The target is the uncharacterized protein YtzB from Bacillus subtilis.

Target sequence: MKLRHLLLGAGLGICTAVVVRQYVMKPYISSEKALRIVKSAFKQRGPIDGSWIYTQPEPYNINGETVQVYKTGITRSAFGELEQYEVMVDAKTGEIVDVIDTIAS

Starting antibody Fv, numbered sequentially along each chain: VH: QVQLVQSGAEVKKPGASVKVSCKASGYTFTSKAIHWVRQAPGQGLEWMGWIALYDGVTNYAQKVQGRVTMTADTSTSTAYMDLRSLRSDDTAVYYCARTEYRKGLAVWGQGTTVTVSS VL: DIVMTQTPLSLSVTPGQPASISCKSSQSLEDIFGKTSLYWYLQKPGQPPQLLIYEVSNRFSGVPDRFSGSGSGTDFTLKISRVEAEDVGIYYCMQAGGPYATFGQGTKVEIK

Computed backbone of the complex, before any changes:
Amino acid sequence: MKLRHLLLGAGLGICTAVVVRQYVMKPYISSEKALRIVKSAFKQRGPIDGSWIYTQPEPYNINGETVQVYKTGITRSAFGELEQYEVMVDAKTGEIVDVIDTIAS
Amino acid sequence: QVQLVQSGAEVKKPGASVKVSCKASGYTFTSKAIHWVRQAPGQGLEWMGWIALYDGVTNYAQKVQGRVTMTADTSTSTAYMDLRSLRSDDTAVYYCARTEYRKGLAVWGQGTTVTVSS
Amino acid sequence: DIVMTQTPLSLSVTPGQPASISCKSSQSLEDIFGKTSLYWYLQKPGQPPQLLIYEVSNRFSGVPDRFSGSGSGTDFTLKISRVEAEDVGIYYCMQAGGPYATFGQGTKVEIK
Repeated sequence: MKLRHLLLGAGLGICTAVVVRQYVMKPYISSEKALRIVKSAFKQRGPIDGSWIYTQPEPYNINGETVQVYKTGITRSAFGELEQYEVMVDAKTGEIVDVIDTIAS
Repeated sequence: QVQLVQSGAEVKKPGASVKVSCKASGYTFTSKAIHWVRQAPGQGLEWMGWIALYDGVTNYAQKVQGRVTMTADTSTSTAYMDLRSLRSDDTAVYYCARTEYRKGLAVWGQGTTVTVSS
Repeated sequence: DIVMTQTPLSLSVTPGQPASISCKSSQSLEDIFGKTSLYWYLQKPGQPPQLLIYEVSNRFSGVPDRFSGSGSGTDFTLKISRVEAEDVGIYYCMQAGGPYATFGQGTKVEIK
């Protein structure tokens, strides 16, 4: 779910304020959990050859919004091709917010 | 210019083996996977597997698992498909094909006809 | 294995008229990142297959713009806006989203 959908939630100012407060106050997930989320998502399509993560969250701009993310990477074979990705994980929610194909760029 | 050139037609008896070659030129051979696809007379395309040349890992279609071996010789830029315990229903044109990143099977060999008959 | 079903299996077209080929997969081909490994090939008479469309809708280099691909999930379509004599052959869809690639049965396109 995009951050602005959480912030613009339906109808009642009290409910909107509670959702915004809960998101803002939420502690970060561990970097280990962030990497597990990424690896699990990629393993649906086959095994992973390698992975990495920067253990410190960093700010990341997406769709005009800034969120704190773990920057991760994945290397795998798919259809006999080497694939390499950088994967941005929201440090509070564990959502994958961006995936960058580093071979195609 | 990227090319895949395959070995010539083969006639085999049931129970024999066949080894088809696919010589690559015009690119760095180890940078792309080679796939094998066959086509029985009057039938559609059947994917058989691939070999990833950067690490030698193979992946075979279930239907041919246990009977096929895909290899490569990097010194000659040649991929091989060895199919054992041939049956009459292995009669087909066998194609090698090379991937391009995220574009699938972009370059194809001319095909090798393998006929299996008693 | 993911089953790919093409319709029609055969199509006779007057030159200059459009053609449309459907390909359906037995399960969704879209991954969690929105990538869909669905491809179209043409096999002209007496030739090996050639790549036309990759990842649903992208024309491969040198493919005329009269060819277009569309679709999502399990339902995909190849369209030829104006069929020419050189377009005769058998069209195949292929999926590569799982560990084993599979082709559709093929659609033979002929000129009437």

Every structure and every effect on binding described here comes from computation, not from experiment.

## Round 1: heavy-chain 54 and 100

Heavy-chain Y54→S/E100→R gives a poorer predicted binder than the start, which remains the working design. Originally, Y54 in CDR-H2 hydrogen-bonds to target S77 and lies against target L82, while E100 in CDR-H3 only grazes target E81. The variant cannot be placed reliably on the target, so its contacts offer no explanation, and neither substitution can be blamed alone.

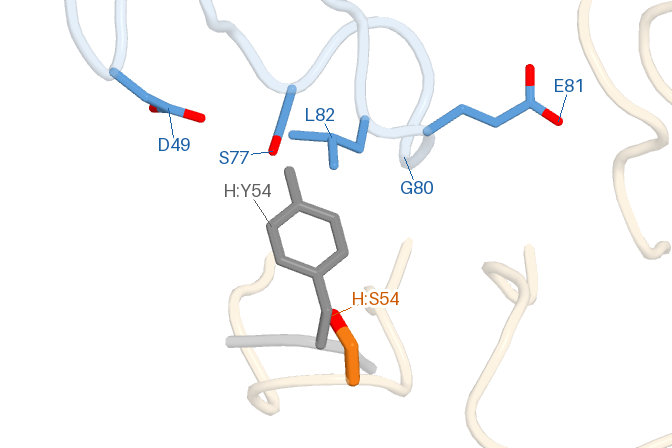
Heavy-chain Y54→S near target S77 and L82, with the old side chain gray, the new one orange and target residues blue. Only one of the repeated predictions is pictured each time, with dashes for its possible hydrogen bonds; only those that persist from model to model count as bonds in the text.

## Round 2: heavy-chain 101 and light-chain 33

With heavy-chain Y101→K/light-chain F33→L, computed binding goes up, and both enter the working design. The CDR-H3 tyrosine touches target E81, E83, D101, I103 and A104, whereas lysine merely brushes E81 and I103. In CDR-L1, leucine keeps phenylalanine's contact with target V99 and exchanges target F42 for Y85. Losing so much contact is no obvious route to a gain. Leucine may fit its hydrophobic patch better, or lysine may suit the acidic surroundings, but this round cannot separate the two.

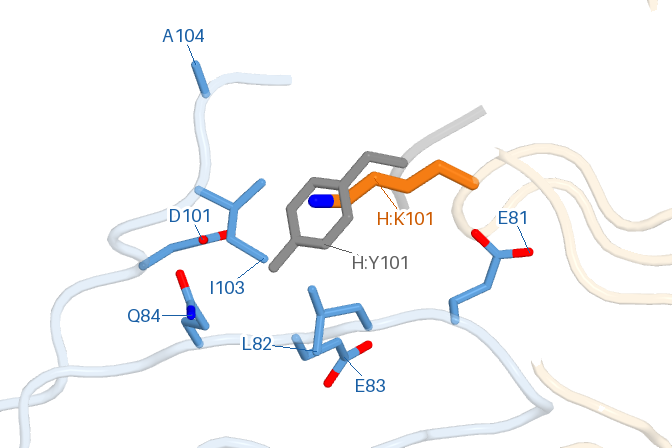
Heavy-chain Y101→K beside target E81, E83, D101 and I103.

## Round 3: heavy-chain 54 and light-chain 96

Heavy-chain Y54→K/light-chain A96→S is predicted to be harmless but no help, and is not kept. Lysine gives up the tyrosine's hydrogen bonds to target D49 and S77 and its contact with L82. In CDR-L3, serine still rests against target F79, while a backbone hydrogen bond to target R45 passes to light-chain G97. Unless the serine compensates, the tyrosine's contacts appear dispensable.

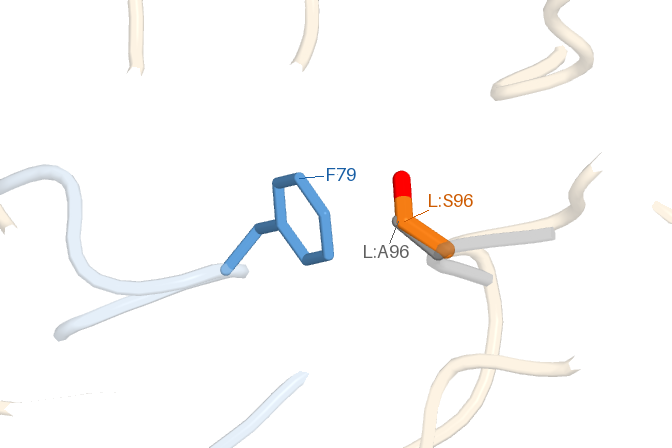
Light-chain A96→S next to target F79.

## Round 4: light-chain 37

The light-chain S37→W variant outperforms in silico and becomes the working design. This CDR-L1 position trades a hydrogen bond to target R45 for packing against the same residue. An indole offers a broad face to arginine's long side chain and delocalized charge, which plausibly explains the gain. New contacts nearby may contribute: the backbones of light-chain E30 and G97 hydrogen-bond to target Q44, and light-chain D31 forms a salt bridge with target R76.

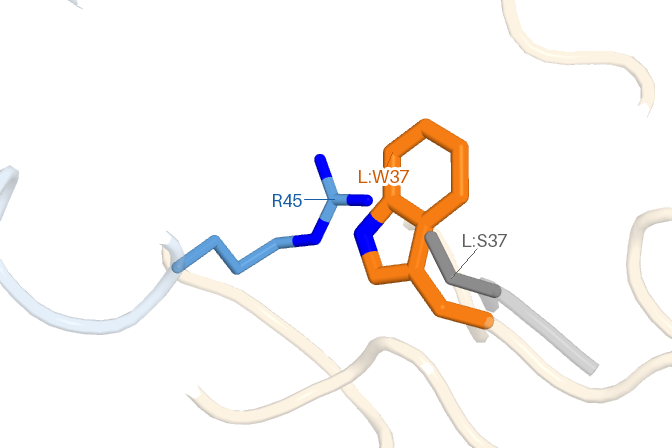
Light-chain S37→W beside target R45.

## Round 5: light-chain 35

Light-chain K35→R leaves computed binding about level, so lysine stays. The CDR-L1 lysine has no stable partner, whereas arginine forms salt bridges with target E83 and D101 and a hydrogen bond to Y85. However, it also approaches the positive charges of target R45 and R76, and light-chain D31 loses its contacts with both. The gains and costs may simply cancel.

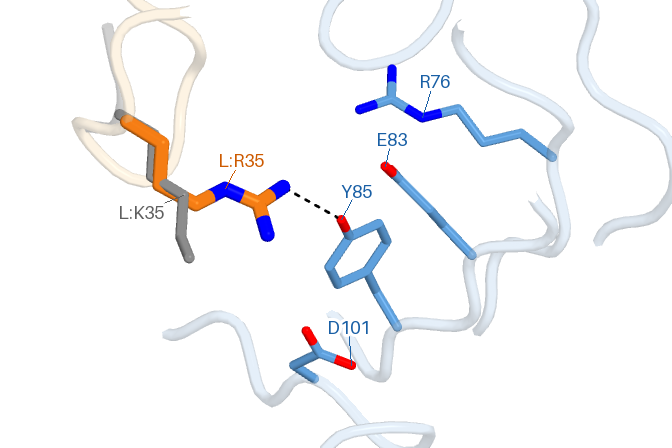
Light-chain K35→R among target R76, E83, Y85 and D101.

## Round 6: heavy-chain 54 and light-chain 37

Heavy-chain Y54→D/light-chain W37→S is predicted to be damaging and is dropped. Aspartate holds none of the tyrosine's contacts, and serine returns to hydrogen-bonding with target R45 in place of the ring's packing. Undoing round 4 is probably part of the cost, although an acidic group near target D49 could add to it.

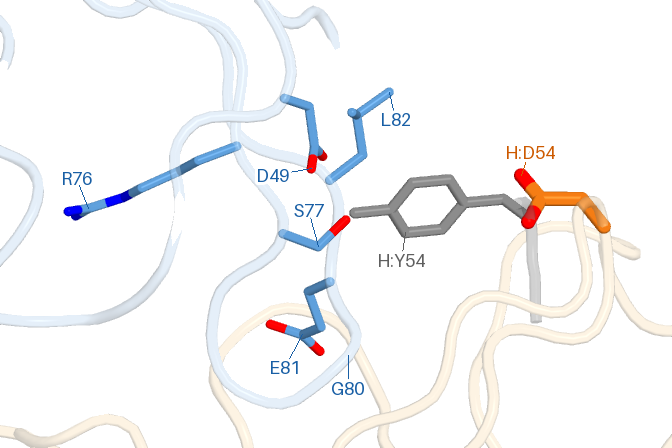
Heavy-chain Y54→D near target D49, S77 and L82.

## Round 7: light-chain 99

Light-chain P99→V performs about the same in silico and is not adopted. The CDR-L3 proline skims target Q44, R45 and G46, while valine makes a main-chain hydrogen bond with the backbone of Q44. Light-chain E30 and G97 lose their own bonds to that residue, so this looks like an exchange of partners with no net benefit.

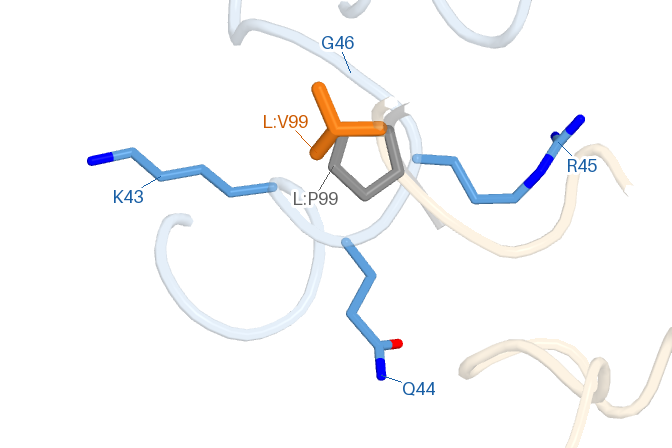
Light-chain P99→V alongside target Q44, R45 and G46.

## Round 8: heavy-chain 52

Heavy-chain A52→I is predicted to be slightly helpful and joins the working design. Both side chains sit against target G80 from CDR-H2, and no new partner appears. Glycine leaves its backbone exposed, and the larger isoleucine may cover it a little more fully.

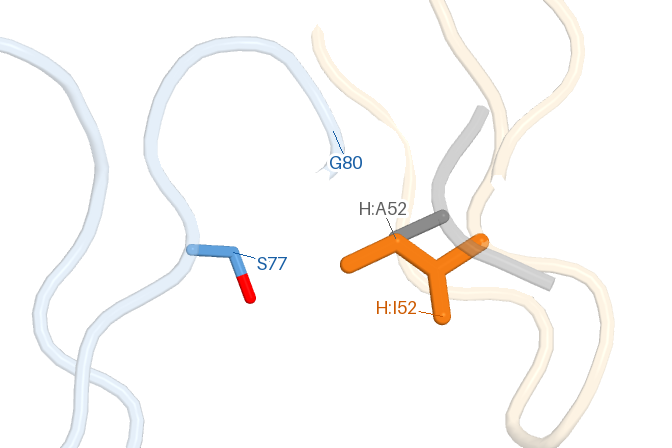
Heavy-chain A52→I beside target S77 and G80.

## Round 9: heavy-chain 101

Computed binding hardly moves with heavy-chain K101→F, and lysine is retained. Where lysine only grazes target E81, phenylalanine bonds to it through the backbone and leans on target I103. Meanwhile, heavy-chain T99 loses its hydrogen bond to target E81. A neutral ring doing equally well suggests that positive charge is not essential here.

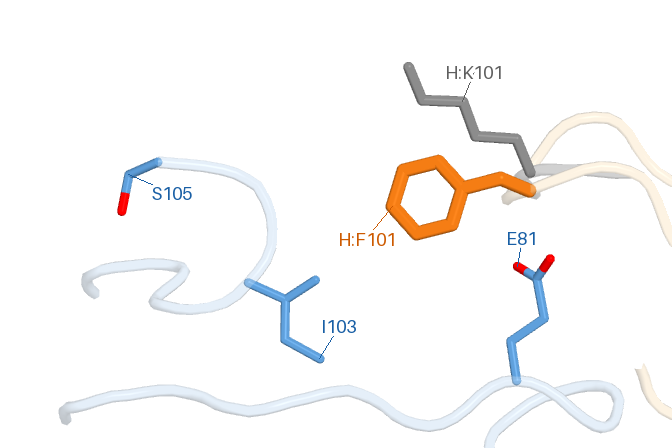
Heavy-chain K101→F near target E81 and I103.

## Round 10: light-chain 97 and 99

Light-chain G97→Y/P99→Y makes a slightly better predicted binder, and both tyrosines are carried forward. Y97 lies against target R45, and its backbone hydrogen bond shifts there from target Q44. Y99 covers target G46 and P47, replacing proline's glancing contacts. Losses elsewhere, including the contact of heavy-chain W50 with target P47, may keep the gain small. The credit belongs to the pair.

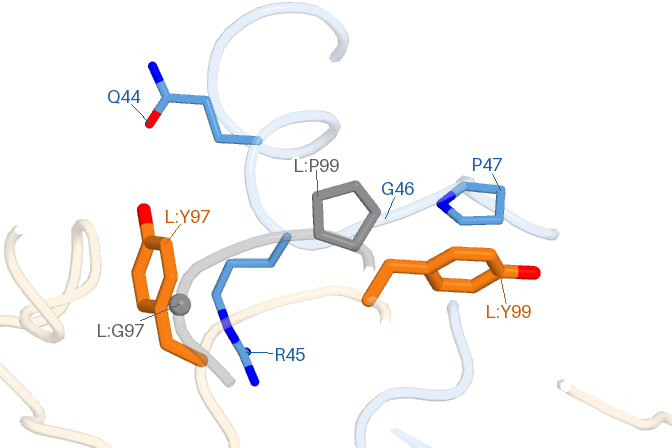
Light-chain G97→Y/P99→Y along target Q44, R45, G46 and P47.

## Round 11: heavy-chain 52

Heavy-chain I52→D is predicted to be tolerated, with no real change, so isoleucine remains. Aspartate loses the contact with target G80. The backbone bond from heavy-chain A33 to that glycine also goes, as does the salt bridge from heavy-chain K32 to target E81. New contacts from light-chain I32 to target V99 and light-chain Y97 to target Q44 may compensate.

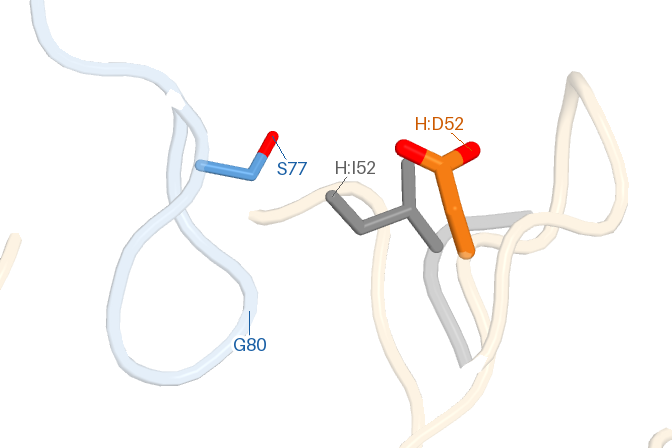
Heavy-chain I52→D beside target S77 and G80.

## Round 12: light-chain 94 and 97

With light-chain M94→W/Y97→N, computed binding goes down sharply, and the working design stands. In CDR-L3, M94 is one of several residues from both chains that surround target F79, but tryptophan finds no lasting contact. Asparagine keeps only a faint touch on target Q44 and R45. Heavy-chain contacts also rearrange, with W50 leaving target G80. The bulky indole may distort the F79 pocket, though its effect cannot be separated from losing the tyrosine.

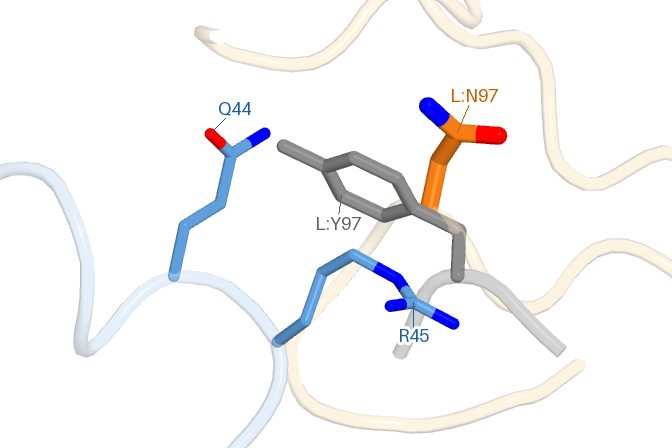
Light-chain Y97→N near target Q44 and R45.

## Round 13: heavy-chain 99 and 102

Heavy-chain T99→Y/R102→N underperforms in silico, and neither CDR-H3 substitution is kept. Tyrosine preserves threonine's contacts with target F79 and E81. Asparagine retains the backbone bond to target E81 but loses arginine's salt bridge with target D101. That missing charge pair is a plausible cause, although the larger tyrosine could also matter. Heavy-chain K101 replaces K32 as the salt-bridge partner of target E81, evidently without making up the difference.

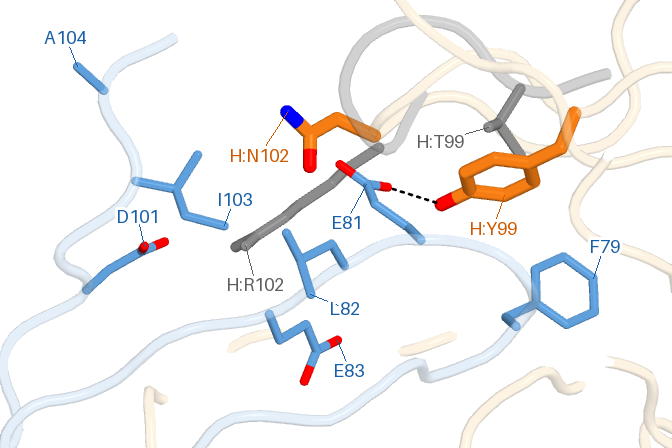
Heavy-chain T99→Y/R102→N near target F79, E81 and D101.

## Round 14: light-chain 33

Light-chain L33→F is predicted to be harmful, so leucine stays. Phenylalanine keeps target Y85 and V99 and adds F42, yet contacts are lost elsewhere, from heavy-chain K32 and A33 to target E81 and G80, and from light-chain Y99 to target G46. The ring may shift how the whole Fv sits. This single reversal suggests that leucine contributed to the gain in round 2.

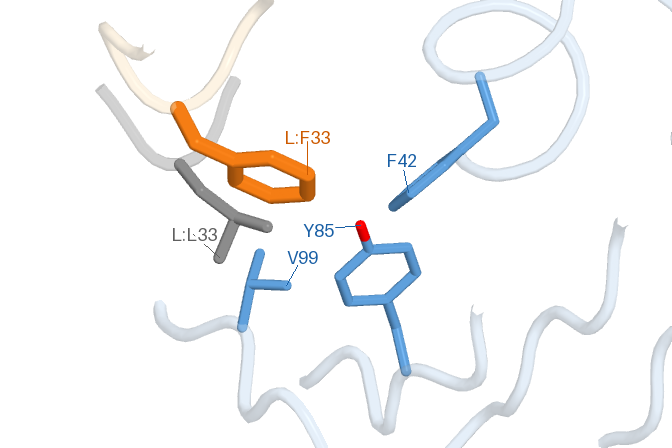
Light-chain L33→F among target F42, Y85 and V99.

## What the predictions favor

The best design is the one from round 10, carrying heavy-chain A52→I/Y101→K and light-chain F33→L/S37→W/G97→Y/P99→Y. It is a far better predicted binder than the start, with moderate confidence in its modelled interface.

Final sequence: VH: QVQLVQSGAEVKKPGASVKVSCKASGYTFTSKAIHWVRQAPGQGLEWMGWIILYDGVTNYAQKVQGRVTMTADTSTSTAYMDLRSLRSDDTAVYYCARTEKRKGLAVWGQGTTVTVSS VL: DIVMTQTPLSLSVTPGQPASISCKSSQSLEDILGKTWLYWYLQKPGQPPQLLIYEVSNRFSGVPDRFSGSGSGTDFTLKISRVEAEDVGIYYCMQAYGYYATFGQGTKVEIK

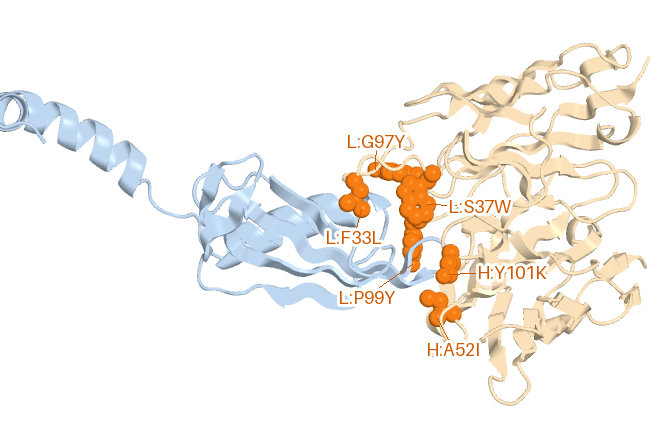
The final complex, with the target pale blue, the binder pale orange and side chains that differ from the start as orange spheres.

The predictions favor a binder that encloses target F79, here with heavy-chain H35, W50, T99 and L105 and light-chain M94, A96 and A101. Beside that pocket, heavy-chain A33 and I52 cover target G80, and the basic heavy-chain K32 and R102 pair with target E81 and D101. The target stretch from R45 to P47 suits aromatic side chains: tryptophan at light-chain 37 and, more modestly, tyrosines at 97 and 99 together. Against target Y85 and V99, light-chain 33 does better with leucine than phenylalanine.

Heavy-chain 52 and 101 appear permissive, and added salt bridges bring no predicted benefit at light-chain 35, where like charges lie close. The combinations to avoid are those that put bulky rings into the F79 pocket while removing a partner of target R45 or D101.